# Reading a nanobody interface on an acyl-CoA thioesterase

The target, the Tol-Pal system-associated acyl-CoA thioesterase from Gammaproteobacteria: MCKEFSFNWPVRVYYEDTDAGGVVYYANYLKFYERARTEALRAAGFSQETLRNEENTIFVVSNINVSYRRPARLDDKLIVSLNIIKMARSYLIFQQQITCDDLLLSTAEVKVACVNADTMKPCQIPAQMQEKLTSLTV

The starting binder, a 117-residue nanobody: EVQLVESGGGLVQPGGSLTLSCAASGFTVGEMLMAWYRQAPGKKRELVAYIDVDGSINYMKSVKGRFTISRDNAKNSVYLQMNSLRAEDTAVYYCAALDLDTERSYWGQGTLVTVSS

The site spans target strand residues, including Ile58, Val60, Val61, Ser62, Ala113 and Val115, and a loop from Ala117 to Pro122. The binder meets it with its framework and all three complementarity-determining regions (CDRs). Numbering runs sequentially along each chain, without an antibody scheme. Every structure and binding outcome here is a computational prediction, not a measurement.

## Trial 1: p.Ser105Trp

Binder Ser105, in CDR3, only grazes target Thr119, Met120 and Lys121. Is predicted binding preserved in the p.Ser105Trp variant?

No, it is predicted to fall, and no reliable bound arrangement emerges. There may be too little room beside the target loop for an indole ring. The starting design remains the parent sequence, the best so far, against which each mutation is judged.

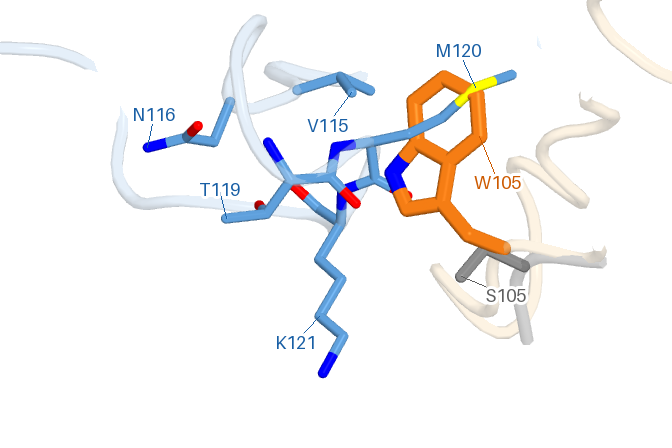
The p.Ser105Trp variant is laid onto the earlier pose near target Thr119, Met120 and Lys121, with the old side chain gray, the new one orange and target residues blue. Here and below, any dashes link polar atoms that lie close in one sampled model; the text counts only contacts that most of the models share.

## Trial 2: p.Leu100Phe

Binder Leu100, in CDR3, rests against target Val60, Ser62 and Ala113. Does p.Leu100Phe reduce the binder's modelled affinity?

No, it raises modelled affinity greatly. Phe100 touches the same residues, perhaps covering the strand surface better with its flat ring. Binder Val53 also gains a backbone-to-backbone hydrogen bond with target Val61 and contact with Ser62, while binder Leu33 reaches target Val115. The mutation enters the parent sequence.

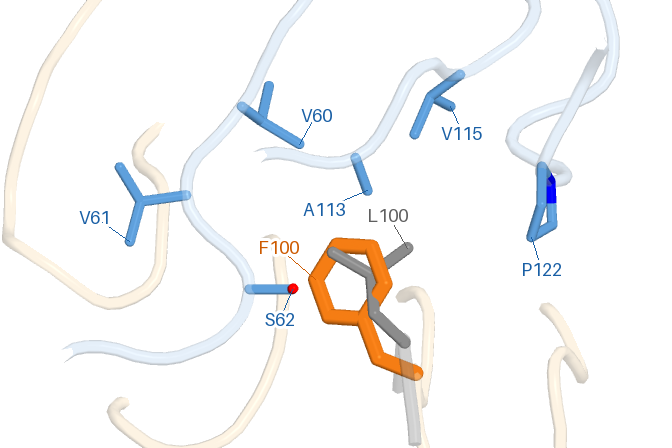
Here p.Leu100Phe appears with target Val60, Ser62 and Ala113.

## Trial 3: p.Tyr59Pro

Binder Tyr59, in CDR2, brushes target Arg52. What does p.Tyr59Pro do to target engagement?

Predicted engagement hardly changes, and the parent sequence stands. Pro59 makes no lasting contact, binder Leu47 loses its hydrogen bond and packing with target Arg52, and binder Asp52 leaves target Val60. These interactions may contribute little.

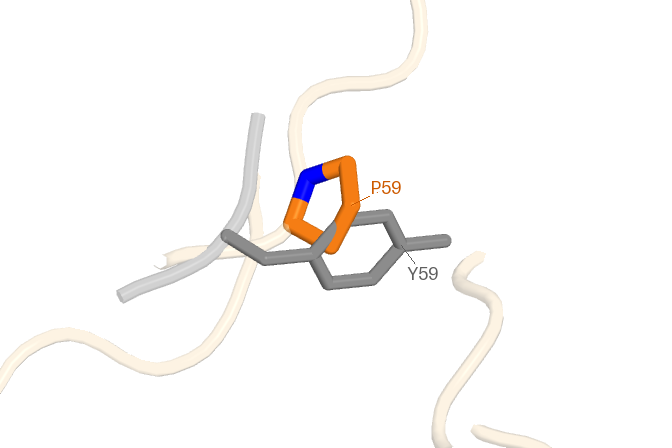
The p.Tyr59Pro site has no target residue close enough to draw.

## Trial 4: p.Ser105Gly

In the current parent sequence, binder Ser105 lies against target Met120. If the binder carried p.Ser105Gly, would its computed binding get stronger?

No, computed binding weakens sharply, with no dependable placement for the binder. Bulk cannot be the only concern here: glycine removes the side chain and may loosen CDR3. Serine stays.

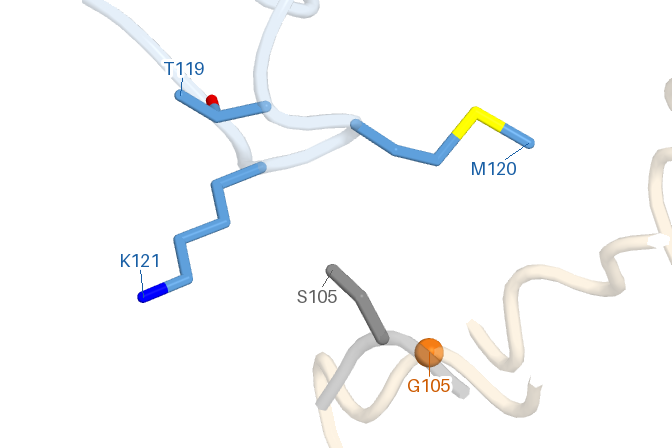
Target Thr119, Met120 and Lys121 are drawn beside p.Ser105Gly.

## Trial 5: p.Phe100His

Binder Phe100 covers target Val60, Ser62 and Ala113. What is the binding verdict on p.Phe100His?

Unfavorable: predicted binding is far weaker, and the structure of the complex is uncertain. Histidine is aromatic but smaller and more polar, which probably suits this largely nonpolar patch poorly. Phenylalanine stays.

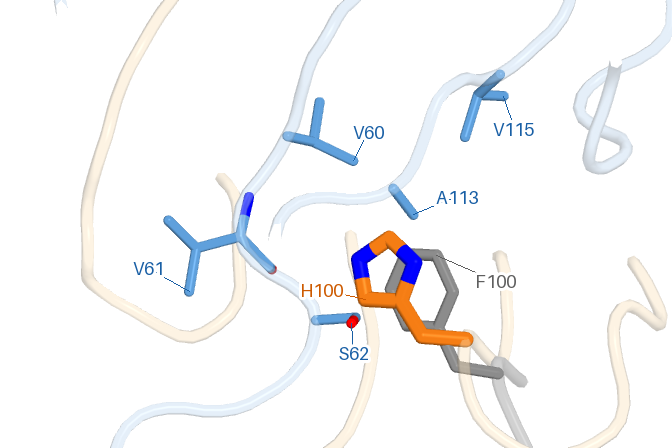
The p.Phe100His variant is laid onto the earlier pose beside target Val60, Ser62 and Ala113.

## Trial 6: p.Met32Gly

Binder Met32, in CDR1, has no persistent contact with the target. Is p.Met32Gly a gain, a loss or neutral for binding?

A predicted gain, and the mutation joins the parent sequence. Gly32 makes no stable contact either, and binder Leu33 loses its packing against target Val115. The contacts do not explain the improvement.

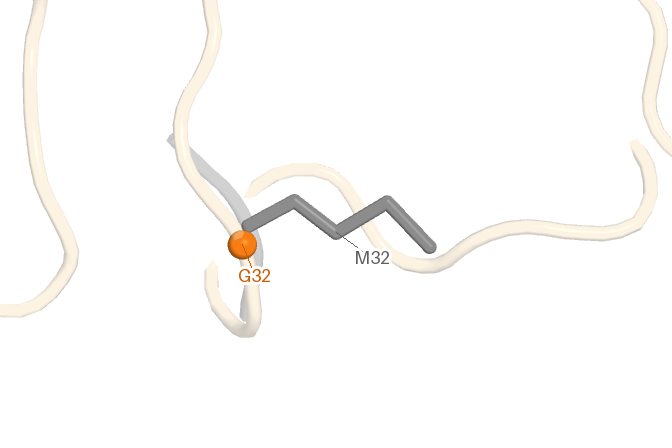
The p.Met32Gly site is shown with no target residue in drawing range.

## Trial 7: p.Phe100Leu

With Gly32 in place, binder Phe100 still sits on target Val60, Ser62 and Ala113. Is modelled binding preserved in the p.Phe100Leu variant?

No, it is predicted to drop steeply. Leu100 retains only target Ser62. Binder Val53 loses its backbone hydrogen bond with target Val61, and binder Asp54 loses contact with target Ile64. This mirrors trial 2, suggesting that the ring helps seat CDR2 too. Phe100 is retained.

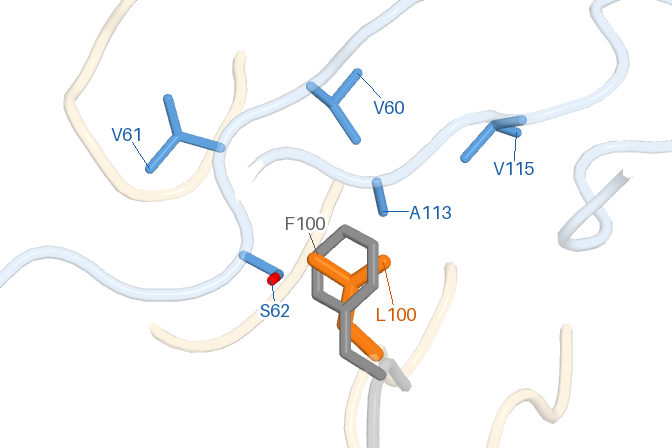
Here p.Phe100Leu appears with target Val60, Val61, Ser62 and Ala113.

## Trial 8: p.Tyr50Trp

Binder Tyr50, in CDR2, presses against target Ile58 and Val60. Does p.Tyr50Trp reduce the expected affinity?

Yes, expected affinity falls greatly. Trp50 instead meets target Pro10 and Ile79, outside the original site. The larger ring probably cannot fit where tyrosine does, displacing the binder in the model. The parent sequence keeps Tyr50.

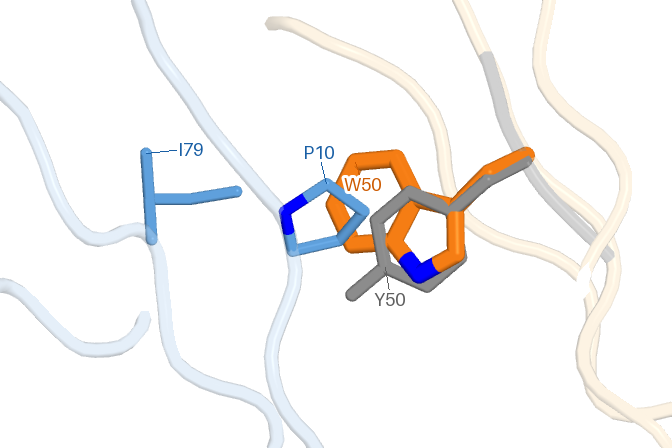
For p.Tyr50Trp, the old binder is laid onto the new pose near target Pro10 and Ile79.

## Trial 9: p.Ser105Asp

Binder Ser105 again starts in contact with target Met120. What consequence does p.Ser105Asp have for target engagement?

Much weaker engagement is predicted, without a trustworthy bound structure. A charge may be costly beside the nonpolar methionine. Together with tryptophan and glycine, this suggests a need for a small, uncharged side chain. Serine remains.

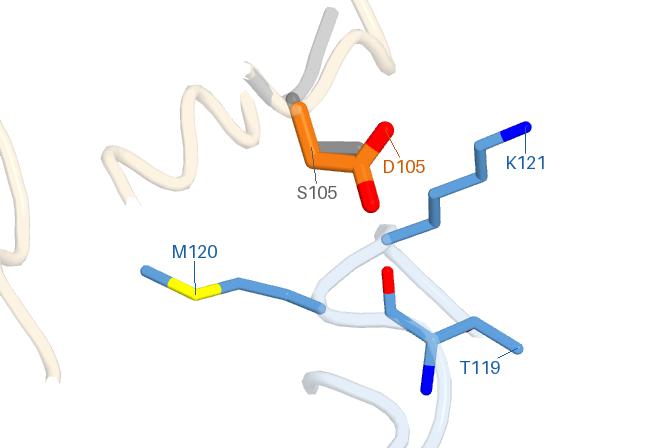
The p.Ser105Asp variant is laid onto the earlier pose beside target Thr119, Met120 and Lys121.

## Trial 10: p.Asp54Ala

Binder Asp54, in CDR2, forms a salt bridge with target Arg37 and touches target Val61 and Ile64. If the binder carried p.Asp54Ala, would its predicted binding get stronger?

Yes, it is predicted to strengthen, although Ala54 keeps only the Val61 contact. Stripping water from a carboxylate beside hydrophobic residues may cost more than the salt bridge repays. The mutation is carried into the parent sequence.

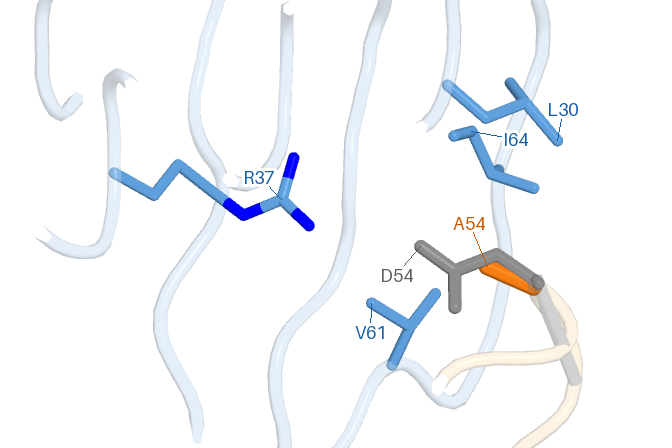
Target Leu30, Arg37, Val61 and Ile64 are drawn around p.Asp54Ala.

## Trial 11: p.Ser56Tyr

Binder Ser56, in CDR2, just reaches target Glu34. What is the binding verdict on p.Ser56Tyr?

Indifferent: computed binding shows no real change. Tyr56 lies against target Leu30, Glu34 and Val61, and hydrogen-bonds to target Arg37 and the Leu30 backbone. However, binder Asp52 and Val53 lose packing against target Val60 and Val61, respectively. Gains and losses may cancel, and the mutation is not kept.

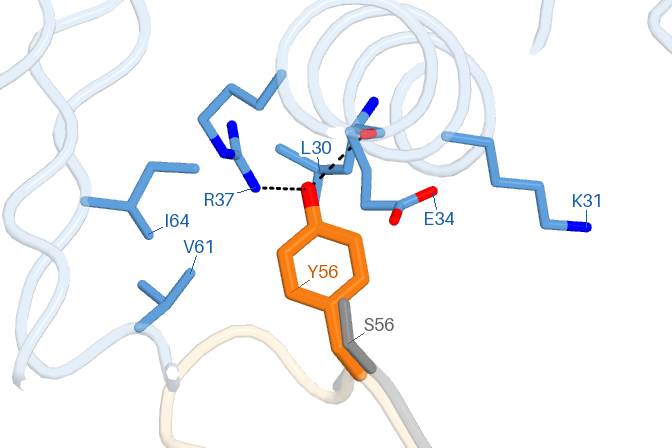
Here p.Ser56Tyr appears with target Leu30, Glu34, Arg37 and Val61.

## Trial 12: p.Val53Ile

Binder Val53, in CDR2, contacts target Val61 and Ser62 and shares a backbone hydrogen bond with Val61. Is p.Val53Ile a gain, a loss or neutral?

Neutral, by prediction. Ile53 extends the packing to target Asn63 but lacks the hydrogen bond, and binder Asp52 loses contact with target Val60. The extra carbon seems to trade one interaction for another. Valine stays.

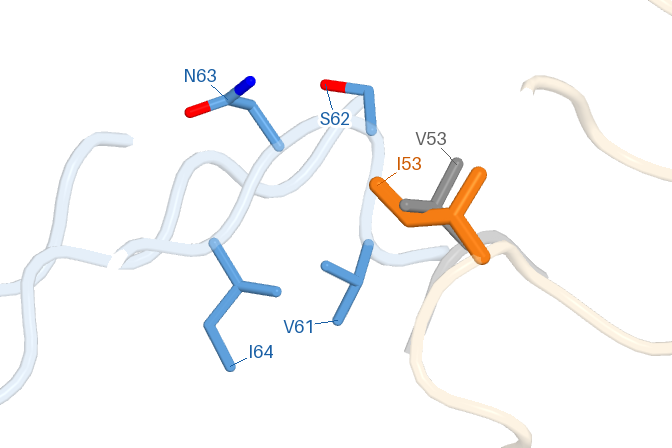
Target Val61, Ser62, Asn63 and Ile64 are drawn beside p.Val53Ile.

## Trial 13: p.Asn58Asp

Binder Asn58, in CDR2, makes glancing contact with target Arg52. Is modelled binding preserved in the p.Asn58Asp variant?

Yes, it is essentially preserved in the model. Asp58 forms no lasting contact, so a nearby opposite charge apparently does not guarantee a salt bridge. The parent sequence is unchanged.

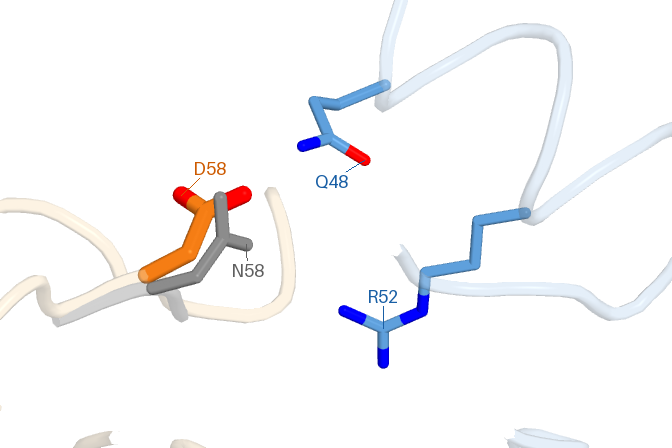
Here p.Asn58Asp appears with target Gln48 and Arg52.

## Trial 14: p.Phe100Ile

Binder Phe100 spans target Val60, Ser62 and Ala113. Does p.Phe100Ile reduce predicted affinity?

Yes, predicted affinity declines. Ile100 holds Ser62 and Ala113 but misses Val60. Taken with leucine and histidine, this suggests that the patch favors a side chain both broad and nonpolar. Phenylalanine remains.

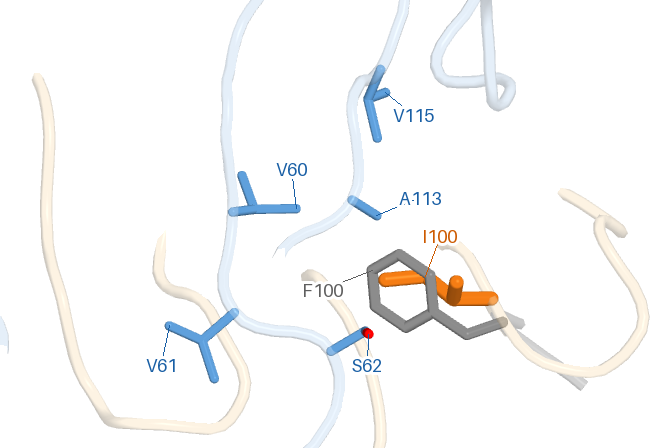
Target Val60, Ser62 and Ala113 are drawn beside p.Phe100Ile.

## Trial 15: p.Met34Ile

Binder Met34, in CDR1, has only marginal contact with target Met120. How does p.Met34Ile affect target engagement?

No real change is predicted. Ile34 is equally peripheral, which may explain the tolerance, and binder Leu33 regains target Val115 without evident benefit. The mutation is not carried forward.

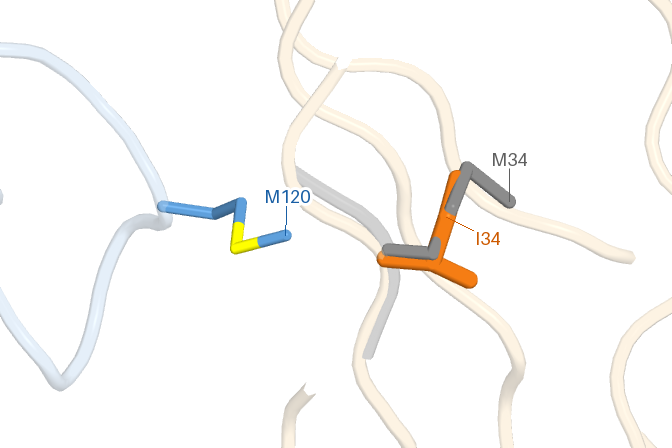
Here p.Met34Ile appears with target Met120.

## Trial 16: p.Leu33Phe

Binder Leu33, in CDR1, nestles against target Val60 and Met120. If the binder carried p.Leu33Phe, would its computed binding get stronger?

No, computed binding weakens instead. Phe33 keeps both contacts and adds target Ile58, so the contacts alone do not explain the decline. The ring may crowd an already filled space. Leucine stays.

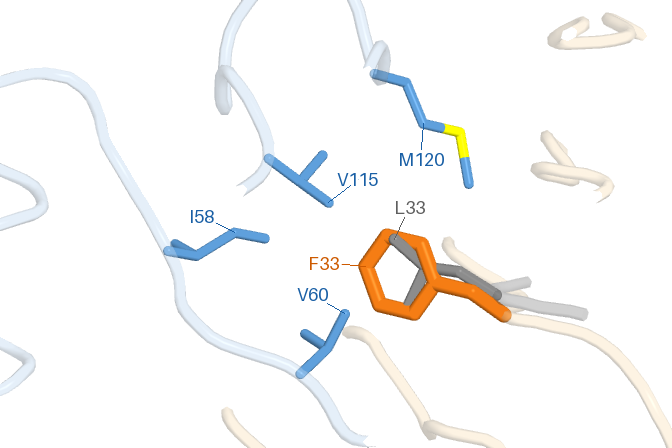
Target Ile58, Val60, Val115 and Met120 are drawn around p.Leu33Phe.

## What this target wants from a binder

The best design combines p.Met32Gly, p.Asp54Ala and p.Leu100Phe. It is predicted to bind far better than the start, with a confidently modelled interface.

Its sequence: EVQLVESGGGLVQPGGSLTLSCAASGFTVGEGLMAWYRQAPGKKRELVAYIDVAGSINYMKSVKGRFTISRDNAKNSVYLQMNSLRAEDTAVYYCAALDFDTERSYWGQGTLVTVSS

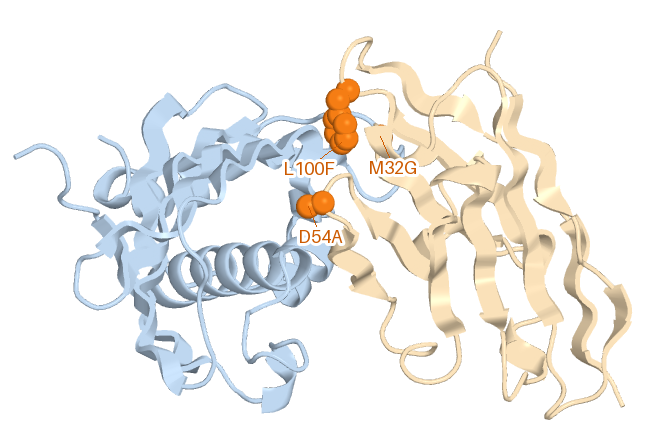
The final complex shows the target in pale blue and the binder in pale orange, with side chains that differ from the start as orange spheres.

The predictions favor closely fitted, mostly nonpolar packing on two patches. On the target strands, binder Phe100 lays a broad ring over Val60, Ser62 and Ala113, while binder Tyr50 covers Ile58 and Val60. Binder Asp52 and Val53 hydrogen-bond to the backbone of target Val61, beside which small, neutral alanine is preferred to aspartate at binder position 54.

On the target loop, Met120 is surrounded by binder Leu33, Ala35, Tyr37, Ala96, Leu98 and Ser105, where serine outperforms every replacement tried. Binder Tyr37 also hydrogen-bonds to the backbone of target Ala117, and binder Lys44 pairs with target Asp118, though no trial tests these links. Away from the contacts, glycine is favored over methionine at binder position 32.

The predictions argue against larger rings at binder positions 33 and 50, polar or aliphatic replacements at 100, and bulk, negative charge or glycine at 105. They reward fit at these positions more than added contacts around the rim.